Mutations in a nanobody designed against HigA

The target is the killer suppression protein HigA from Enterobacterales.

Target sequence: MHNANENLGEKLASKLRARLSDITVADNILALPVGSPEVCFEEGEECITITLLGDKKMGFVCGNTIQPKNQDNTIDWSQVSRIRLVFIGDVK

Starting nanobody, numbered sequentially along the chain: QLQLVESGGGLVQAGGSMRLSCAASGSITLEVGGWHRQAPGKQRELVAAIIGDETYYDDSVKGRFTISRDNTKNTVYLQMNSLKVEDTAVYYCARRLDVFDFTYYWGQGTQVTVSS

The two are predicted to dock like this:
Amino acid sequence: MHNANENLGEKLASKLRARLSDITVADNILALPVGSPEVCFEEGEECITITLLGDKKMGFVCGNTIQPKNQDNTIDWSQVSRIRLVFIGDVK
Amino acid sequence: QLQLVESGGGLVQAGGSMRLSCAASGSITLEVGGWHRQAPGKQRELVAAIIGDETYYDDSVKGRFTISRDNTKNTVYLQMNSLKVEDTAVYYCARRLDVFDFTYYWGQGTQVTVSS
Repeated sequence: MHNANENLGEKLASKLRARLSDITVADNILALPVGSPEVCFEEGEECITITLLGDKKMGFVCGNTIQPKNQDNTIDWSQVSRIRLVFIGDVK
Repeated sequence: QLQLVESGGGLVQAGGSMRLSCAASGSITLEVGGWHRQAPGKQRELVAAIIGDETYYDDSVKGRFTISRDNTKNTVYLQMNSLKVEDTAVYYCARRLDVFDFTYYWGQGTQVTVSS
């Protein structure tokens, strides 16, 4: 028997809820135990993505008034104290 | 100046119940509430958290502890039932502005001692 009746919408909503709970208890966005935090650059804007399900991701930008920076002028996400959700969806 | 005032705690026999409270002074609404605990010689660990209607519990307390809040009093509660000796720790209230702000405000700590 195949699982042909699988509800992808329900699974995505469940993953979103789980990731928000993970963020709620994390010290910073890099400390998430799941979701494979990955730095990205979209149109020159540095962001960080968290995987929800397959190719669906949450994307965040740094929300600090003064962005914590590494020597190479990239964001030091371990020191970011506030994030802003800017998309949920396919990365493509 | 924001202050968290913890109340409750003390000595209780195993199997008993206790309720902790964490009231925030000041005008800032803190959307995320939580409790951490630290037993002697151990690292501080998250016990429970609440944001909106969503709750989180560590596996060691799930089914026994309940976190709740009263927004009119800017207060978060931890109801602890079926207490065990291993629940003995200093319990710290931790609050945040919202899920996307990683700045924690900490209470002073409240001793909970569970005797057999």

All structures and binding outcomes here are computational predictions, and none has been measured.

Methionine in place of Phe102, in the nanobody's CDR3, seems to diminish predicted affinity. The mutation trades an aromatic ring for a flexible side chain, but neither version docks convincingly, so there are no reliable contacts to explain the drop. The starting nanobody remains the parent sequence.

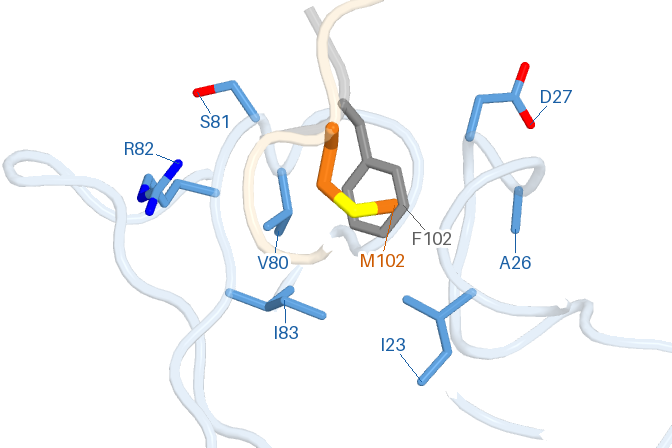
Binder Phe102 (old, gray) and methionine (new, orange), with target residues in blue, including Ile23, Asp27, Ser81 and Ile83. The close-ups each come from a single predicted structure, whose polar contacts are dashed; the description keeps to bonds found in a majority of the models.

After two CDR3 mutations, tyrosine in place of Arg96 and tryptophan in place of Val99, predicted binding deteriorates. The loop loses a positive charge and gains two bulky aromatics. With the placement on HigA still uncertain, we cannot say which change matters, and neither is kept.

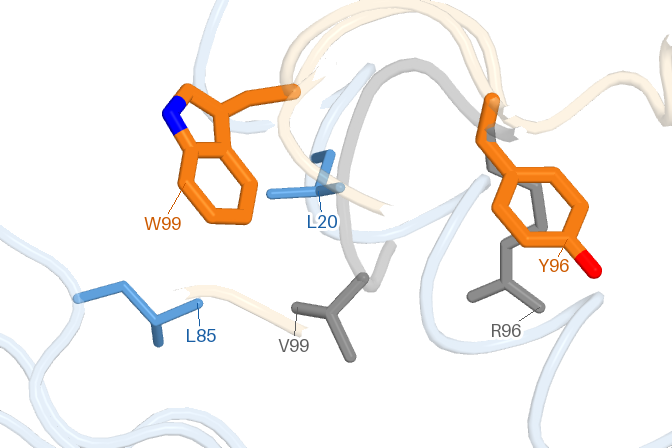
Tyrosine for Arg96 and tryptophan for Val99, with target Leu20 and Leu85 and the old binder superposed on the new pose.

For the design with asparagine in place of Asp98 in CDR3, modelled binding is about the same. The neutral amide finds no consistent partner on the target, and the parent sequence offers no trustworthy pose for comparison. Asp98 stays.

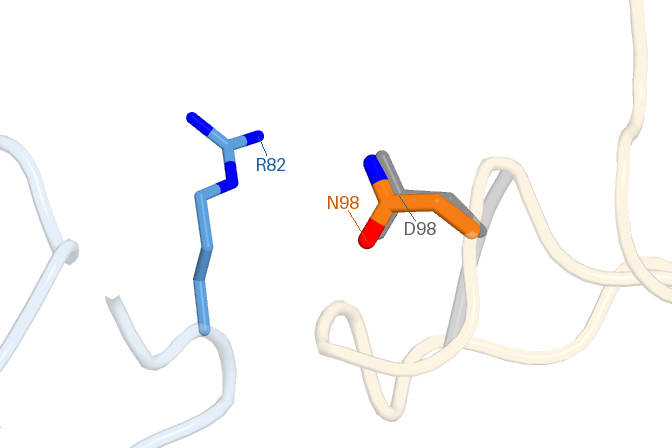
Asparagine in place of Asp98, shown with target Arg82.

With serine in place of Gly52 in CDR2 and arginine in place of Tyr104 in CDR3, predicted affinity rises. Where the parent sequence has no defined pose, Arg104 now forms a salt bridge with target Asp27 and hydrogen bonds to the backbone of target Val25 and Ala26. A guanidinium group suits this combination of an acid and backbone carbonyls. Ser52 makes no persistent contact, so the arginine is the likelier contributor, although this design does not separate them. Both enter the parent sequence.

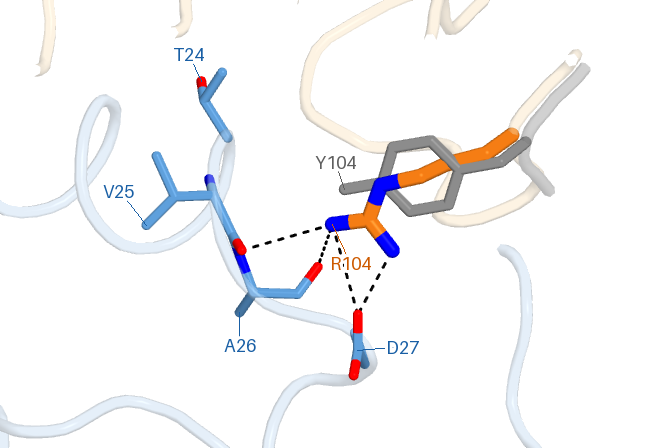
Arginine in place of Tyr104, with target Thr24, Val25, Ala26 and Asp27.

Serine in place of Thr29 in CDR1, together with tyrosine in place of Ile51 in CDR2, is expected to leave the nanobody binding far more tightly. Ile51 only grazes Thr24 on the target helix, whereas the larger tyrosine ring rests against it. Binder position 29 has no stable contact before or after. Fuller packing on the helix is a plausible reason for the gain, but the two mutations are not tested apart. Both are carried forward.

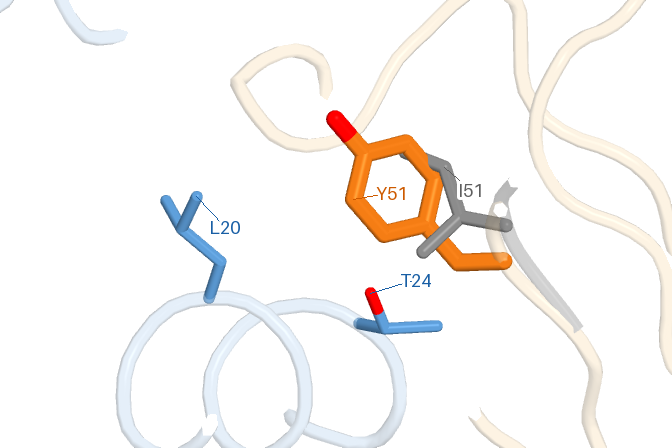
Tyrosine in place of Ile51, with target Leu20 and Thr24.

Glutamate in place of Asp98 and aspartate in place of Arg104 seem to lower the computed affinity. In the parent sequence, these CDR3 residues form salt bridges with target Arg82 and Asp27, respectively, and both bridges disappear. Aspartate has the same charge as target Asp27, while glutamate may have an unsuitable reach for target Arg82. Binder Arg96 also stops packing against target Thr24. New packing by binder Glu54 on target Arg17 and binder Phe100 on target Ile23 apparently cannot compensate, and the pair is dropped.

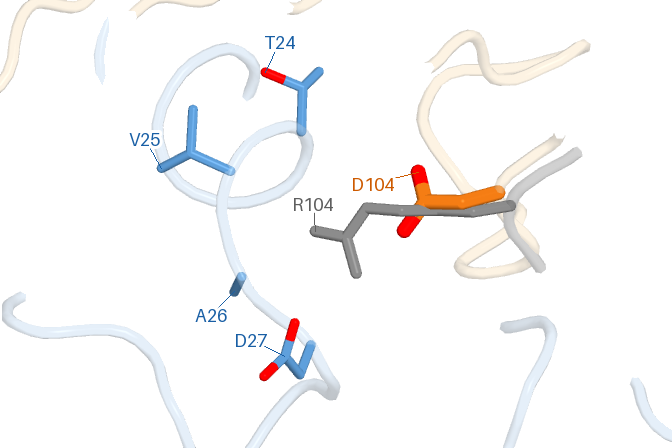
Aspartate in place of Arg104, with the target stretch from Thr24 to Asp27.

With serine in place of Ile28 in CDR1 and isoleucine in place of Val99 in CDR3, predicted binding remains comparable. Neither residue at binder position 28 engages HigA consistently. Val99 sits against target Leu20, Ile23 and Thr24, and isoleucine keeps Leu20 and Thr24 while binder Phe100 picks up Ile23. Binder Tyr51 loses its packing on target Thr24. This looks like a roughly even redistribution of contacts, and the parent sequence is unchanged.

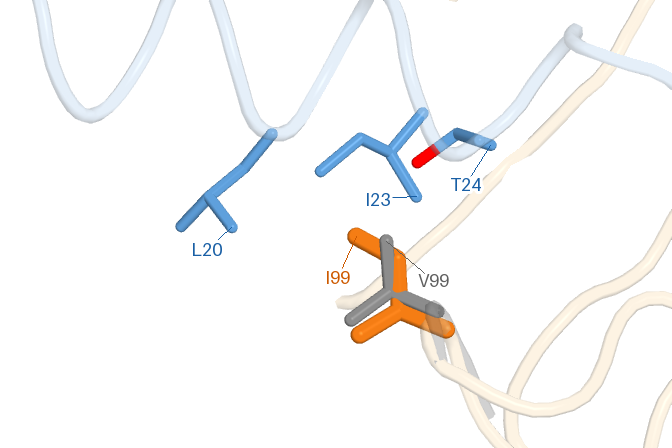
Isoleucine in place of Val99, with target Leu20, Ile23 and Thr24.

For the design with tyrosine back in place of Arg104, the modelled interface binds less well. The salt bridge to target Asp27 is gone, and the ring merely brushes target Thr24 and Ala26. Because this reversion is made alone, it shows that the arginine contributes in its own right, probably through its charge and hydrogen bonding. Arg104 is retained.

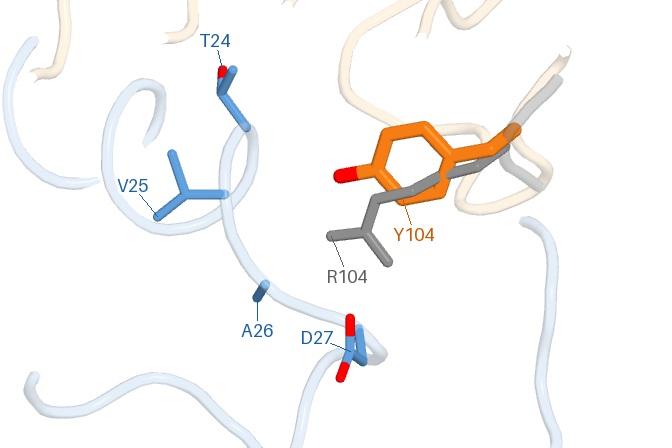
Tyrosine in place of Arg104, with target Thr24, Val25, Ala26 and Asp27.

With proline in place of Asp98 and threonine in place of Phe102, predicted affinity falls sharply. In the parent sequence, Phe102 nestles among target Ile23, Ala26, Asp27, Asn28, Ile29, Ser81 and Ile83, and shares a main-chain hydrogen bond with that serine. Binder Asp98 pairs with target Arg82. The mutated nanobody can no longer be placed reliably. Threonine is probably too small for the ring's site, and proline removes a charge while constraining CDR3, so either could be responsible. Neither is adopted.

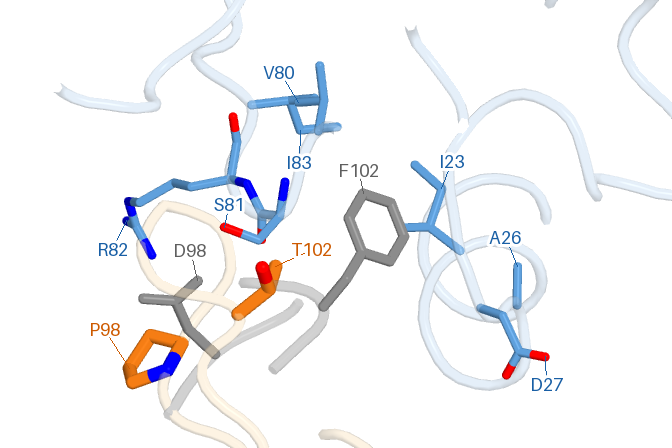
Threonine for Phe102 and proline for Asp98, superposed on the earlier design's pose, with target residues including Ile23, Ser81, Arg82 and Ile83.

Glutamine in place of Tyr56, in CDR2, is predicted to leave the nanobody binding more tightly. The tyrosine simply leans on target Val25. Glutamine preserves that packing and adds hydrogen bonds to target Ser21 and Asp22, including one to the serine's backbone. Its amide can both donate and accept, which seems a better match for this polar part of the helix. Nearby, binder Glu54 gains packing against target Arg17. This design becomes the parent sequence.

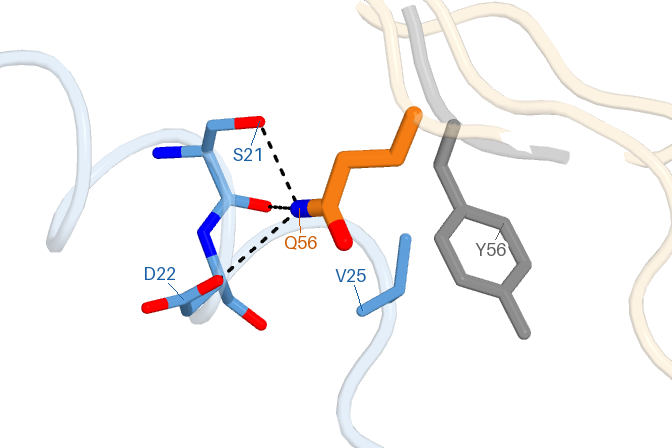
Glutamine in place of Tyr56, with target Ser21, Asp22 and Val25.

Serine in place of Val32, in CDR1, seems to diminish modelled affinity greatly. Valine packs against target Thr24, whereas serine hydrogen bonds to target Ser21 and Asp22 and lies against Ser21 and Val25. Meanwhile binder Gln56 loses its packing on target Val25, and binder Asp98 loses its salt bridge to target Arg82. The new polar contacts may come at the price of shifting the wider interface. Val32 stays.

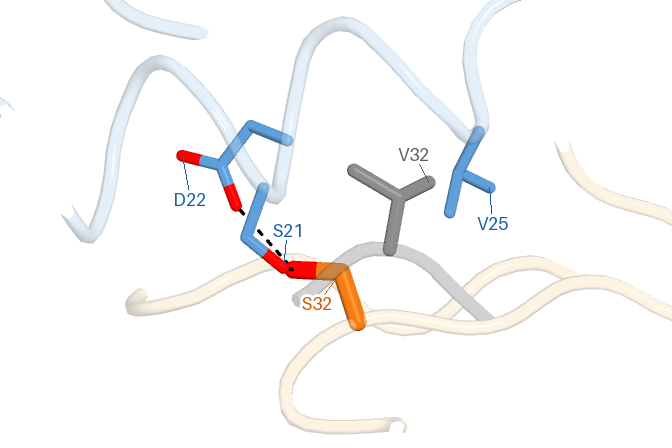
Serine in place of Val32, with target Ser21, Asp22 and Val25 and the old binder superposed on the new pose.

After lysine is put in place of Arg104, computed binding deteriorates. Lysine still pairs with target Asp27, but lacks arginine's hydrogen bonds to the backbone of target Val25 and Ala26. Binder Gln56 also loses its hydrogen bond to target Asp22. Charge appears to be only part of the requirement, since the broad guanidinium can engage the acid and the backbone at once. The parent sequence keeps arginine.

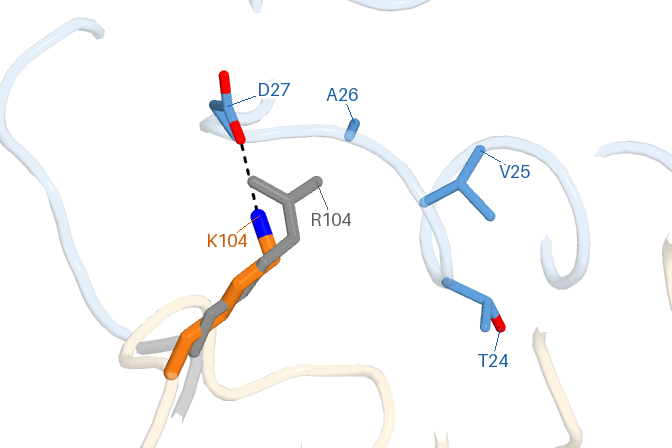
Lysine in place of Arg104, with target residues Thr24 through Asp27.

For the design with tyrosine in place of Ala49 in CDR2 and leucine in place of Val99 in CDR3, predicted binding is far worse. Alanine hardly reaches target Val25, while tyrosine presses against both Thr24 and Val25. Leucine keeps the same partners as valine. However, binder Val32 and Tyr51 both lose their packing on target Thr24, as does binder Glu54 on target Arg17. The new ring may crowd its neighbours off the helix, though an effect of leucine cannot be excluded. Both mutations are set aside.

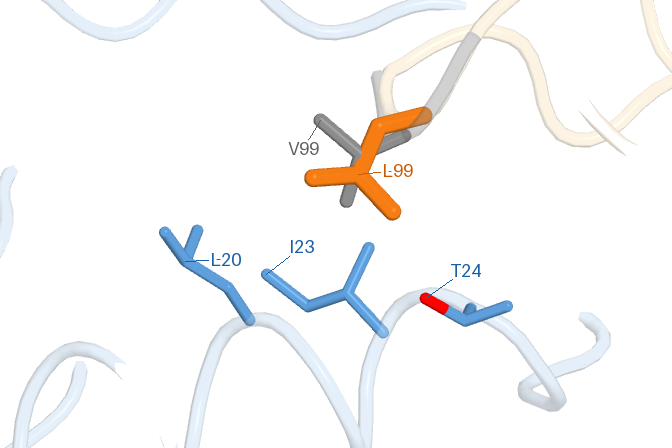
Leucine in place of Val99, with target Leu20, Ile23 and Thr24.

With tryptophan in place of Arg96 and isoleucine in place of Asp101, both in CDR3, expected affinity falls steeply. Arg96 hydrogen bonds to the backbone of target Ile23, Thr24 and Ala26 and packs against the threonine, while Asp101 forms a salt bridge with target Arg82. The hydrophobic replacements are poorly equipped to reproduce that polar network, and no dependable pose emerges. Their separate costs are unknown, and the parent sequence stands.

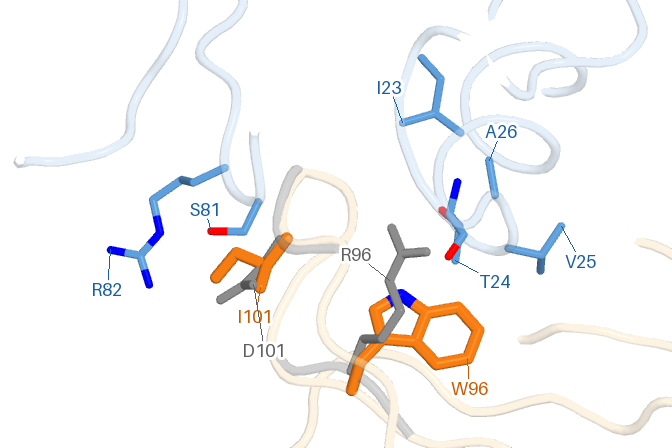
Tryptophan for Arg96 and isoleucine for Asp101, with target Ile23 through Ala26, Ser81 and Arg82.

Tryptophan in place of Asp98 is predicted to leave the nanobody binding much less tightly. The salt bridge with target Arg82 gives way to a glancing contact with target Thr24. Binder Val32 also comes off that threonine, and binder Glu54 loses both its packing and its salt bridge with target Arg17. Since neutral asparagine makes little difference here in the poorly docked starting nanobody, the penalty may reflect bulk as well as a charge that matters once the pose is established. Asp98 is kept.

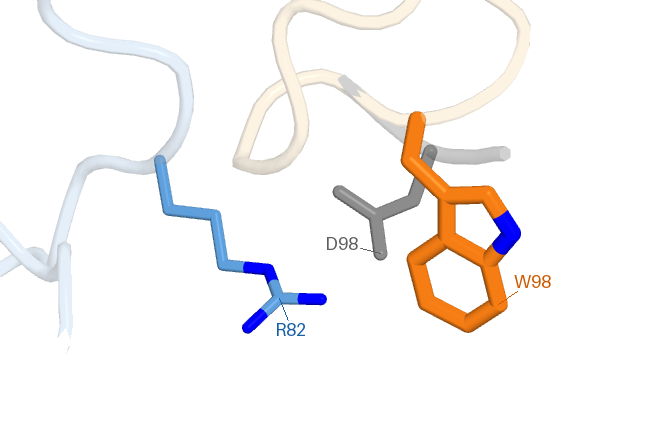
Tryptophan in place of Asp98, shown with target Arg82.

Glutamine in place of Val99 and leucine in place of Phe100, both in CDR3, seem to reduce predicted affinity. Glutamine exchanges valine's nonpolar packing for hydrogen bonds to target Thr24 and the backbone of target Leu20. Phe100 spans target Leu20, Phe60, Ile83 and Leu85, but leucine retains only the packing and main-chain hydrogen bond with Ile83. Binder Gln56 gains packing on target Ser21, while binder Tyr51 and Glu54 lose their hold on target Thr24 and Arg17, respectively. Poorer coverage of the hydrophobic patch is a likely explanation, and neither mutation is carried forward.

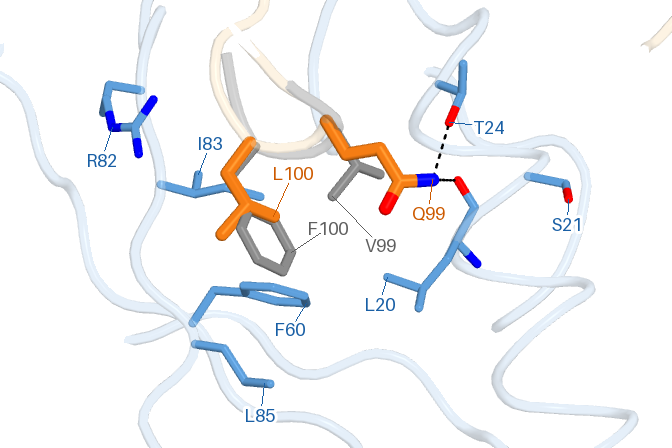
Glutamine for Val99 and leucine for Phe100, with target residues including Leu20, Thr24, Phe60, Ile83 and Leu85.

The best design overall carries Ser29, Tyr51, Ser52, Gln56 and Arg104. It has a confidently modelled interface and is predicted to bind far better than the starting nanobody.

Final sequence: QLQLVESGGGLVQAGGSMRLSCAASGSISLEVGGWHRQAPGKQRELVAAIYSDETQYDDSVKGRFTISRDNTKNTVYLQMNSLKVEDTAVYYCARRLDVFDFTRYWGQGTQVTVSS

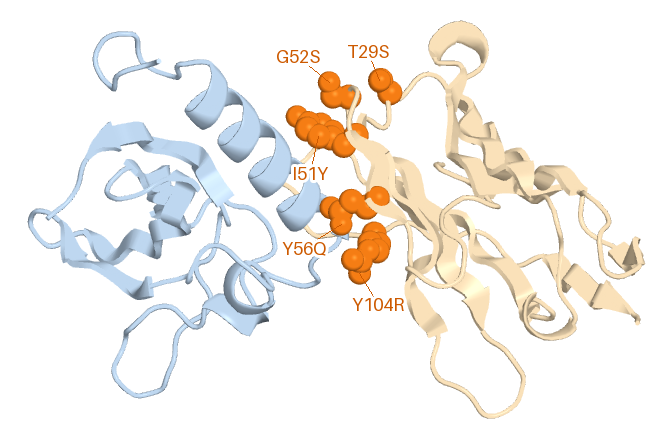
The whole final complex, with HigA in pale blue, the nanobody in pale orange and side chains that differ from the start as orange spheres.

Against HigA, the predictions favor a CDR3 that combines hydrophobic packing with charged anchors. Binder Phe100 covers the patch formed by target Leu20, Phe60, Ile83 and Leu85, and binder Phe102 fits among target Ile23, Ile29 and Ile83, with both also pairing backbone to backbone with the target. Binder position 99 suits a branched nonpolar residue, valine or apparently isoleucine. Aspartates at binder positions 98 and 101 meet target Arg82, and arginines at 96 and 104 hydrogen bond to the backbone where the target helix ends. Arg104 also pairs with target Asp27 and is preferred to both lysine and tyrosine.

Along the helix, the models favor packing from binder Val32 and Tyr51 on target Thr24, and an amide at binder position 56 for target Ser21 and Asp22. Binder Glu54 adds a salt bridge to target Arg17, and framework Leu46 rests on target Val25. The predictions disfavor serine at binder position 32 and tryptophan at 98. From paired mutations, and so less certainly, they also argue against shrinking the two phenylalanines, enlarging Ala49 or making the charged anchors hydrophobic. Above all, they discourage gaining a local contact at the expense of the packing and salt bridges around it.